# Redesigning a nanobody against a Streptomyces WXG100 protein

The target is a WXG100 family type VII secretion target from Streptomyces.

Target sequence: MNGQKSSVASTRSGIAALEQAFSGIMRIRNDVNSTQHTLGSGYQGSDGGGFQKLLTAWDEQVDVILRNLDSMVDTLNQTMAKHNEQQGSTNQDIDSAFSRSEAAFKAITG

Starting nanobody, numbered sequentially along the chain: DVQLQASGGGSVQAGGSLRLSCVASQNIFSIVALGWYRQVPGSQRERVALITNRGIDYAGSVEGRFTISRDNAKNSIYLQMNNLKPEDSAVYYCRARNDDTYWGQGTQVTVSS

Here is the predicted structure of the unmutated complex.
């Protein structure tokens, strides 16, 4: 709190950044899923559908990231709305969602 | 864009049951998160139940009494509310997260002693 920005301003900036991340990842997900649909209708490779399985696994991990980003935004919005009524800690929820997203991101990149 | 219409609210006596419905204008299978929230006047909207592709989560105050479900063929989610208590009185909203966050209009639930 005794920093360079108020708690409300920092929370609002964090929400904006998370929403940008969500939108960007959704765009990529939609592009990949559209490509997967095109390949699935015409692709008959000798890999026994391995690429399709990889893309499906990727999509499942992307879903985890999106779900966690949504949870973080939802929690932060509720915290901002309660600012006038009571103080509450959201660190546990945010840390948990961040940890789950990081694990999913590593699975995609690892 | 997702349009959401909530219905099924009403007045019941304590111990009674209600079933809320929320119909989406688009396919709900691919939506990131769906849920029910409630708000008492003068208070903040609180999450009651959440359903995702990975599972269901309930607020502690309603666990065991409320059940969220979905019907992908009807593009609908439901909230079965059993053993209702006066503190469950609120306006109930359905929420969908896709590219953005979308809210239904709300449906009033009133539980009398």
């Amino acid at each position: 709190m005794n920093g360079q920005k108020s708690s409300v301003a920092s929370t609002r900036s964090g929400i904006a950044a998370l929403e940008q991340a969500f939108s960007g990842i959704m765009r990529i997900r939609n592009d990949v899923n559209s490509t997967q649909h095109t390949l699935g209708s015409g692709y008959q490779g000798s890999d026994g559908g391995g690429f399709q399985k990889l893309l499906t696994a990727w999509d499942e991990q992307v879903d985890v990231i999106l779900r966690n980003l949504d949870s973080m935004v939802d929690t932060l919005n509720q915290t901002m709305a309660k600012h006038n009524e009571q103080q509450g800690s959201t660190n546990q929820d945010i840390d948990s969602a961040f940890s789950r997203s990081e694990a999913a991101f590593k699975a995609i990149t690892g | 864009d997702v349009q959401l219409q909530a219905s099924g609210g009403g007045s019941v006596q304590a111990g009674g049951s209600l079933r809320l419905s929320c119909v989406a204008s688009q396919n709900i299978f691919s939506i990131v998160a769906l849920g029910w929230y409630r708000q008492v006047p003068g208070s903040q909207r609180e999450r009651v139940a959440l359903i995702t592709n990975r599972g269901i989560d309930y607020a502690g105050s309603v666990e065991g009494r409320f059940t969220i479900s979905r019907d992908n063929a009807k593009n609908s989610i439901y909230l079965q509310m059993n053993n209702l208590k006066p503190e469950d009185s609120a306006v109930y909203y359905c929420r969908a997260r896709n590219d953005d966050t979308y809210w239904g209009q709300g449906t009033q639930v009133t539980v009398s002693s």

Every structure and outcome here reflects how a prediction model sees the interface, not a laboratory measurement.

## Round 1: Arg95→Asn

Arg95→Asn, in the nanobody's CDR3 loop, gives a far poorer predicted binder than the starting design. Arg95 forms a salt bridge with the target's Asp70, and the variant cannot be placed on the target with confidence. Short, neutral asparagine probably lacks both the reach and the charge for that job. The starting design remains the running best.

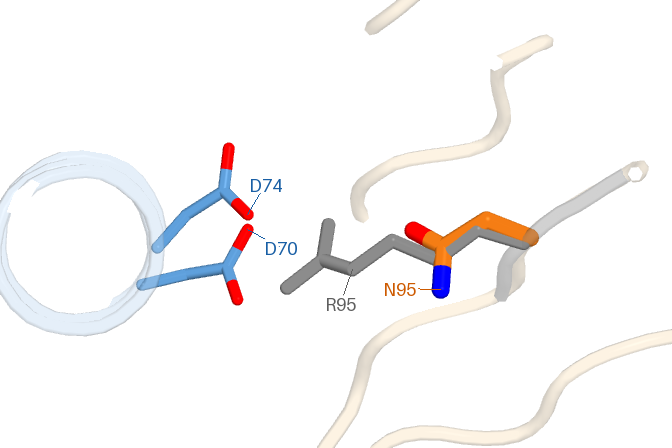
Arg95→Asn laid onto the earlier pose, with the old side chain in gray, the new one in orange, and target Asp70 and Asp74 in blue. Only one of the repeated predictions is pictured each time, with dashes for its possible hydrogen bonds; the text counts only contacts that most of the models share.

## Round 2: Asp99→Gln/Thr101→Ile

With Asp99→Gln/Thr101→Ile in CDR3, the nanobody is a better predicted binder and becomes the running best. Asp99 only grazes the target's Phe22, Ser23 and Met26, whereas the longer, neutral Gln99 hydrogen bonds to Ser23. Position 101 stays peripheral, trading faint contact with target Asp70 for faint contact with Glu19 and Val73. The hydrogen bond is a plausible source of the gain, though neither change is tested alone.

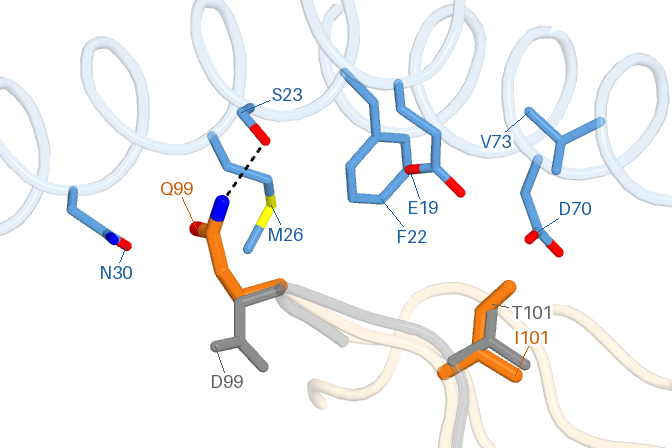
Asp99→Gln/Thr101→Ile among target residues including Glu19, Ser23, Asp70 and Val73.

## Round 3: Ala33→Pro/Arg54→Phe/Ile101→Leu

Ala33→Pro/Arg54→Phe/Ile101→Leu alters CDR1, CDR2 and CDR3 respectively, and the result is a much poorer predicted binder. In the running best, Ala33 and Ile101 merely brush the target, while Arg54 rests against its similarly charged Arg67. The variant has no reliable placement, so contacts cannot identify the cause. Proline may distort the backbone, but that is a guess. None of these changes is kept.

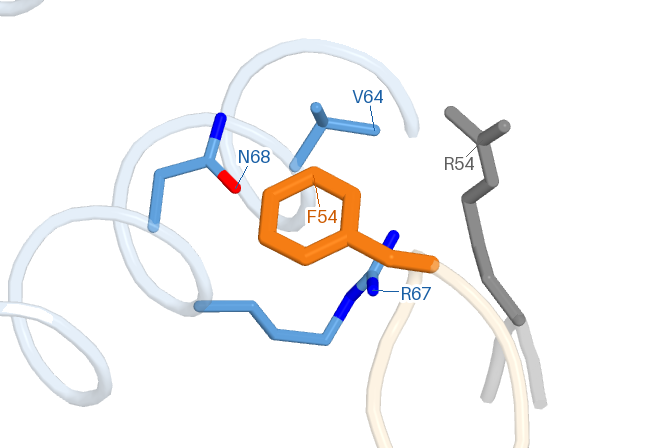
Arg54→Phe laid onto the earlier pose, near target Val64, Arg67 and Asn68.

## Round 4: Arg97→Lys

The CDR3 change Arg97→Lys makes a far poorer predicted binder and is set aside. Arg97 forms salt bridges with the target's Glu19 and Asp70 and lies against Phe22. With lysine, the model finds no convincing arrangement of the complex. The charge is unchanged, so this version of the interface may depend on arginine's longer reach or its broad, flat tip.

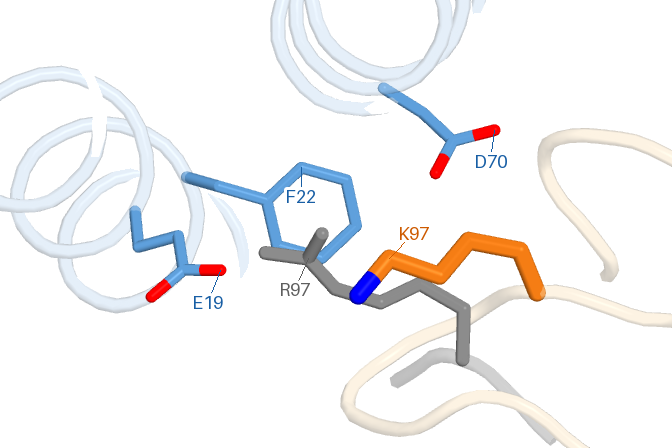
Arg97→Lys beside target Glu19, Phe22 and Asp70.

## Round 5: Ile31→Asn/Ala33→Phe/Arg97→Lys

Ile31→Asn/Ala33→Phe/Arg97→Lys, spanning CDR1 and CDR3, yields a better predicted binder and the new running best. Ile31 has no consistent partner, but Asn31 lies against the target's Arg29 and hydrogen bonds to its Asn30 and Asn33. Where Ala33 hardly reaches target Asp70, the Phe33 ring settles against Phe22, Met26, Leu66, Arg67 and Asp70, a partly hydrophobic patch suited to an aromatic group. Lys97 keeps the salt bridges to target Glu19 and Asp70.

Elsewhere, the binder's Val32 leaves target Phe22 and Leu66, and its Gln99 gains contact with target Arg27 while losing its side-chain hydrogen bond to Ser23. Since lysine alone fares badly in round 4, the CDR1 changes probably create a fit that accommodates it.

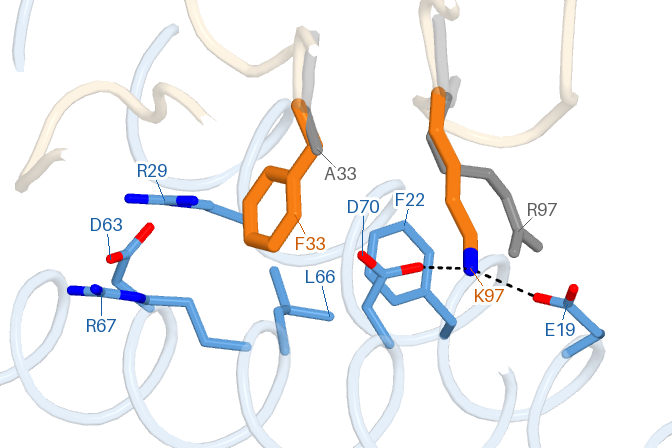
Arg97→Lys and Ala33→Phe, with the old binder laid onto the new pose, near target Glu19, Phe22, Leu66, Arg67 and Asp70.

## Round 6: Ile56→Phe

After Ile56→Phe in CDR2, predicted binding is about the same, and the running best stands. Ile56 only skims the target's Arg67, and Phe56 makes no lasting contact. A larger hydrophobic group seems to have little to engage here.

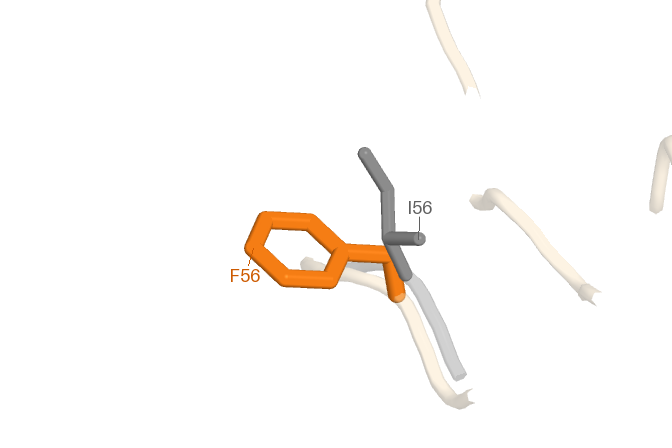
Ile56→Phe, with no target residue close enough to draw.

## Round 7: Asn31→Tyr/Gly55→Trp/Asn98→Ile

Asn31→Tyr/Gly55→Trp/Asn98→Ile, one change in each CDR, produces a much poorer predicted binder and is dropped. Asn31 hydrogen bonds to the target's Asn30 and Asn33, while Gly55 sits lightly by target Arg67, and Asn98 by target Phe22 and Met26. No dependable complex emerges for the variant. Lost hydrogen bonds or crowding by the large rings could be responsible, but the effects cannot be separated.

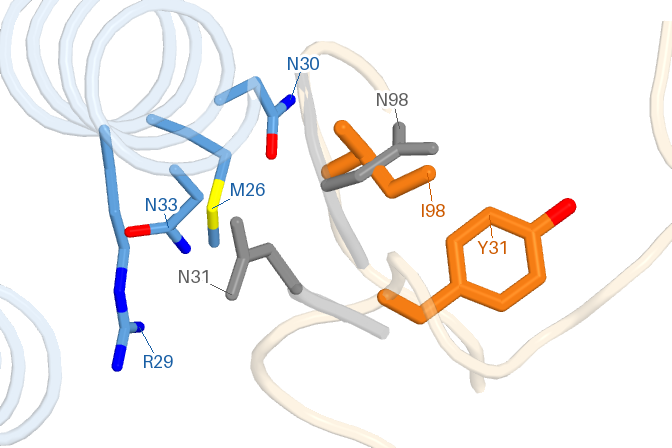
Asn31→Tyr and Asn98→Ile laid onto the earlier pose, near target Met26, Arg29, Asn30 and Asn33.

## Round 8: Asn31→Ile/Lys97→Arg/Gln99→Asp

Restoring three starting residues with Asn31→Ile/Lys97→Arg/Gln99→Asp leaves a far poorer predicted binder, so the running best holds. Ile31 loses the hydrogen bonds to target Asn30 and Asn33. Asp99 gives up a backbone hydrogen bond with target Ser23 and contact with Arg27. The binder's Phe33 and Gln44 also slip away from target Met26 and Ala81, respectively.

Arg97 retains the salt bridges, which points toward positions 31 and 99 as the likelier causes. Phe33 is still present, so the ring alone is not enough to preserve the earlier gains.

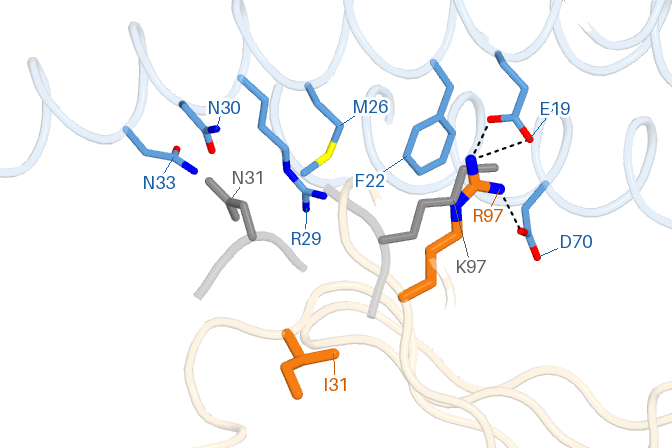
Lys97→Arg and Asn31→Ile with target residues including Glu19, Asn30, Asn33 and Asp70.

## Round 9: Asn31→Lys/Phe33→Asp/Ile56→Val

The variant carrying Asn31→Lys/Phe33→Asp/Ile56→Val, in CDR1 and CDR2, is a much poorer predicted binder and goes no further. Its position on the target is uncertain, but the old contacts suggest reasons. Asp33 would put a negative charge where the ring meets target Phe22, Met26 and Leu66, close to acidic Asp70. Lys31 would replace a hydrogen-bonding amide with a positive charge beside target Arg29. Ile56 has little contact to lose.

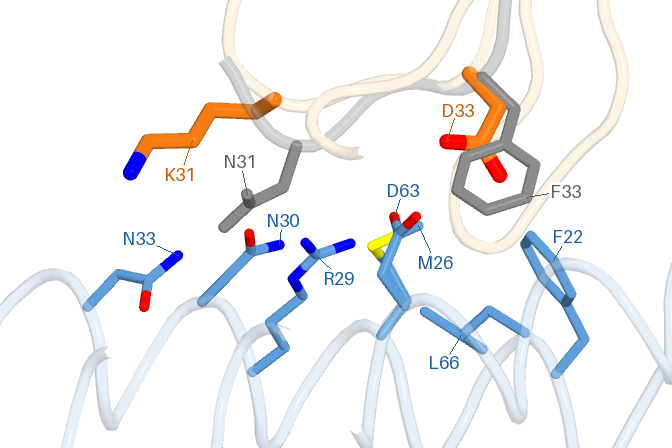
Phe33→Asp and Asn31→Lys laid onto the earlier pose, near target Phe22, Met26, Arg29, Asn30 and Leu66.

## Round 10: Phe33→Leu/Leu50→Arg/Thr52→Ile

Phe33→Leu/Leu50→Arg/Thr52→Ile, in CDR1 and CDR2, gives a far poorer predicted binder, and the running best is unchanged. The model cannot settle on a complex, so any explanation is tentative. Leucine offers less surface than Phe33 to the hydrophobic patch, and isoleucine lacks the hydroxyl that lets Thr52 hydrogen bond to target Asp63. Leu50 scarcely meets target Asp70, and any attraction an arginine might add there does not rescue the set.

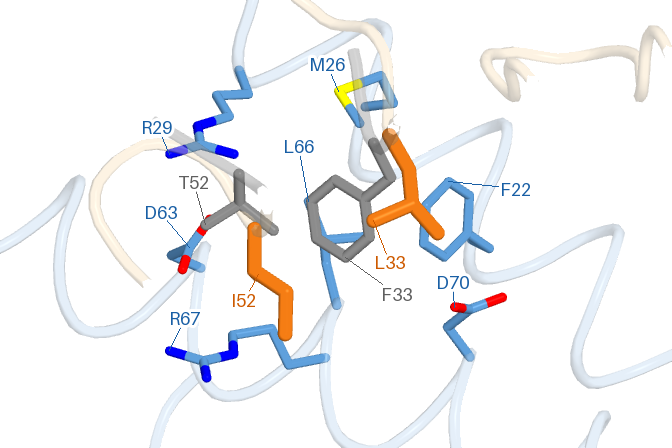
Phe33→Leu and Thr52→Ile laid onto the earlier pose, near target Phe22, Met26, Asp63 and Arg67.

## Round 11: Ile56→Val

Ile56→Val in CDR2 makes a comparable predicted binder and is not adopted. Valine brushes target Arg67 just as isoleucine does, and the binder's Phe33 loses contact with target Asp70 at no evident cost. Together with round 6, this suggests that the size of a hydrophobic side chain matters little at position 56.

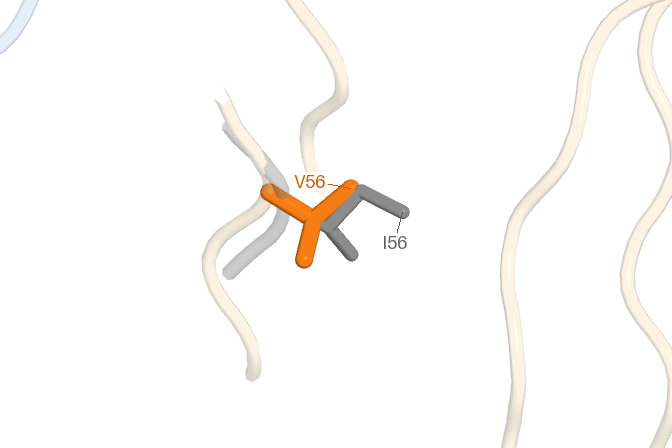
Ile56→Val, with no target residue near enough to be shown.

## Round 12: Phe33→Arg/Gly55→Ala/Lys97→Asp

With Phe33→Arg/Gly55→Ala/Lys97→Asp across the three CDRs, the design is a much poorer predicted binder and is discarded. It has no trustworthy modelled placement. Asp97 would face target Glu19 and Asp70 with a like charge where lysine forms salt bridges, and Arg33 would bring charge into the hydrophobic patch. Either could be costly, and the effect of changing the peripheral Gly55 is unknown.

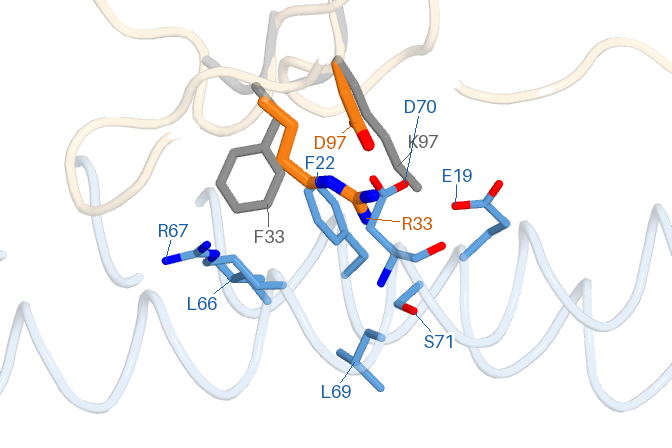
Phe33→Arg and Lys97→Asp laid onto the earlier pose, near target Glu19, Phe22, Leu66, Arg67 and Asp70.

## Round 13: Arg54→Thr

Arg54→Thr in CDR2 produces a better predicted binder, which takes over as the running best. By this stage, Arg54 forms salt bridges with target Asp59 and Glu60, but it also sits near the positively charged Arg29. Thr54 nestles against target Glu60 and Asp63 and makes both side-chain and backbone hydrogen bonds with Asp63 and Arg67. The binder's Gln99 also gains contact with target Met26.

This single change earns the credit. A compact hydrogen-bond network, free of the nearby repulsion, appears to be worth more here than salt bridges from a long, flexible side chain.

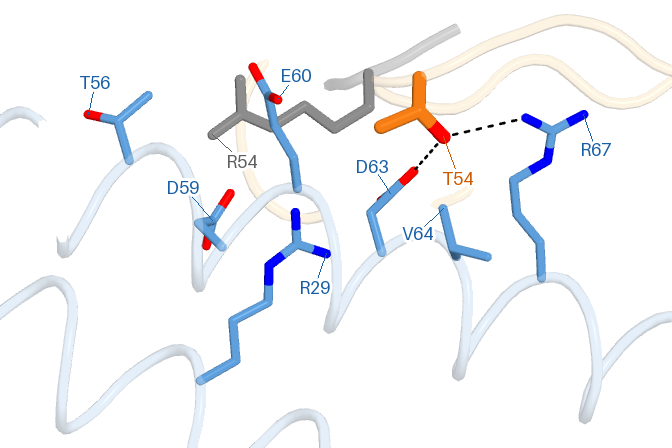
Arg54→Thr among target residues including Arg29, Asp59, Glu60, Asp63 and Arg67.

## Round 14: Asn53→Lys

The CDR2 change Asn53→Lys leaves predicted binding essentially level, so Asn53 stays. Asparagine makes only glancing contact with target Arg29, Asp59 and Asp63. Lysine gains a salt bridge to Asp59 but approaches the like charge of Arg29, and the two effects may cancel. The binder's Asn98 also picks up contact with target Met26 and a hydrogen bond to Asn30, without a net benefit.

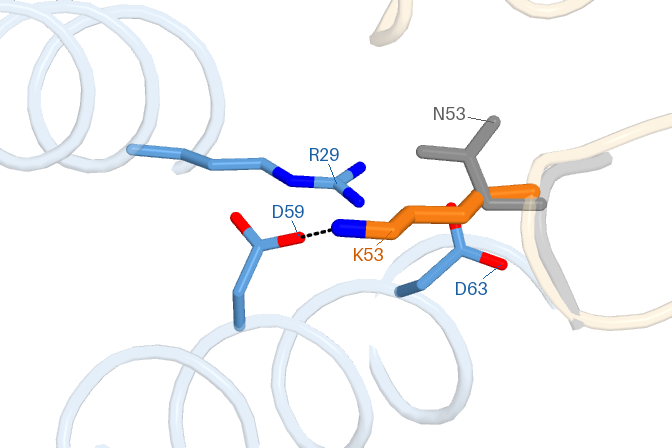
Asn53→Lys beside target Arg29, Asp59 and Asp63.

## Round 15: Asn53→Lys/Asp57→Lys

Asn53→Lys/Asp57→Lys, both in CDR2, gives a predicted binder on a par with the running best, which stays in place. Lys53 again meets both target Asp59 and Arg29. Asp57 has a salt bridge with target Arg67, whereas Lys57 only just reaches target Ser71. Since Lys53 alone is neutral, that bridge looks dispensable in this setting.

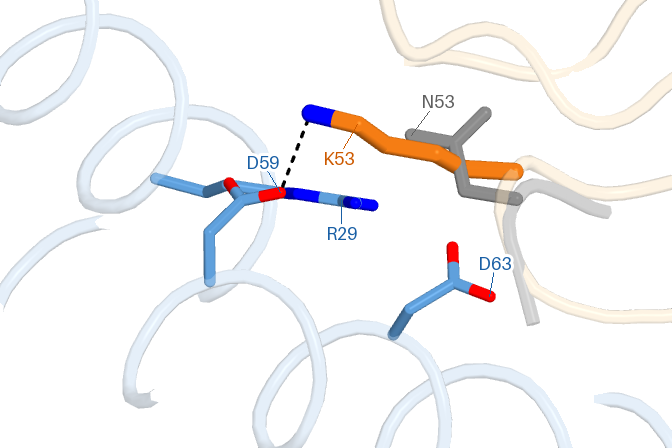
Asn53→Lys in the paired variant, with target Arg29, Asp59 and Asp63.

## Round 16: Gly55→Asn/Lys97→Gln

Gly55→Asn/Lys97→Gln, in CDR2 and CDR3, results in a far poorer predicted binder and is not kept. Asn55 makes fuller contact with target Arg67 than glycine does. Gln97 still lies against target Phe22 but, being neutral, loses the salt bridges to Glu19 and Asp70. The binder's Thr54 also loses its contact with target Glu60 and its backbone hydrogen bond to Asp63. The missing charge is a likely cause, although replacing glycine may disturb CDR2 as well.

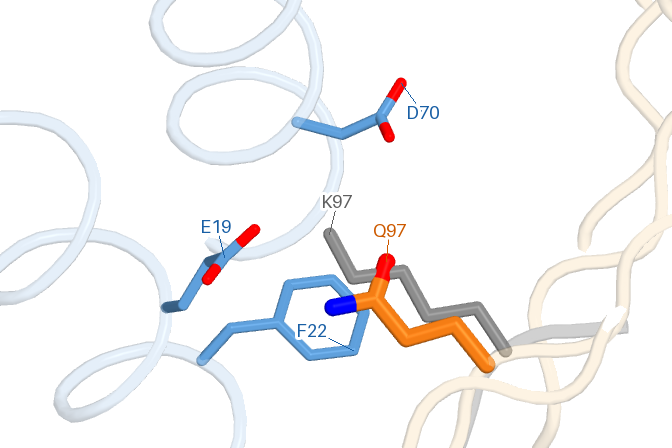
Lys97→Gln beside target Glu19, Phe22 and Asp70.

## The resulting design

The overall best is the round 13 design, carrying Ile31→Asn/Ala33→Phe/Arg54→Thr/Arg97→Lys/Asp99→Gln/Thr101→Ile. It is a far better predicted binder than the start, with an interface modelled at moderate confidence.

Final sequence: DVQLQASGGGSVQAGGSLRLSCVASQNIFSNVFLGWYRQVPGSQRERVALITNTGIDYAGSVEGRFTISRDNAKNSIYLQMNNLKPEDSAVYYCRAKNQDIYWGQGTQVTVSS

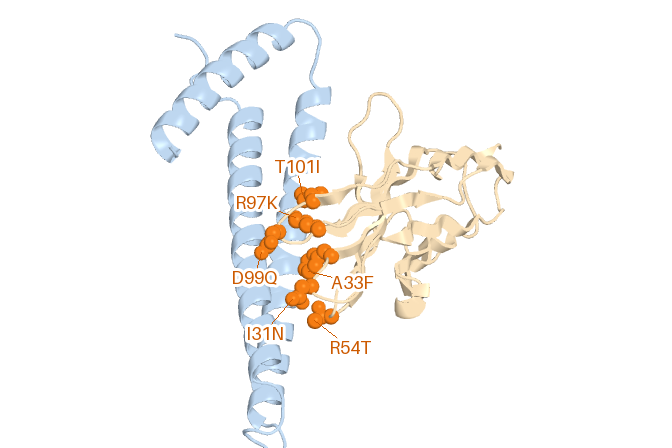
The whole final complex, with the target in pale blue, the binder in pale orange, and side chains that differ from the start as orange spheres.

## What this target wants from a binder

The predictions favor positive charges at binder positions 95 and 97, facing acidic residues on the target's helices. Arg95 pairs with target Asp70, as does the framework's Arg47, and Lys97 bridges to both Glu19 and Asp70. Lysine at 97 succeeds only alongside the CDR1 changes, so even a conservative swap depends on context.

They also favor an aromatic ring at binder position 33, covering target Phe22, Met26 and Leu66, with neutral polar residues around it. Asn31 hydrogen bonds to target Arg29, Asn30 and Asn33, and Gln99 lies along target Ser23, Met26 and Arg27. In CDR2, Thr52 and Thr54 engage target Asp63 and Arg67. Of the retained changes, only Thr54 shows its benefit in isolation.

The predictions argue against removing the positive charge at 95 or 97, putting charge or proline at 33, and replacing the hydrogen-bonding residues at 31 and 52 with hydrophobic ones, though most of that evidence comes from combined changes. Binder positions 53, 56 and 57 look more tolerant, but the changes tried there offer no predicted gain.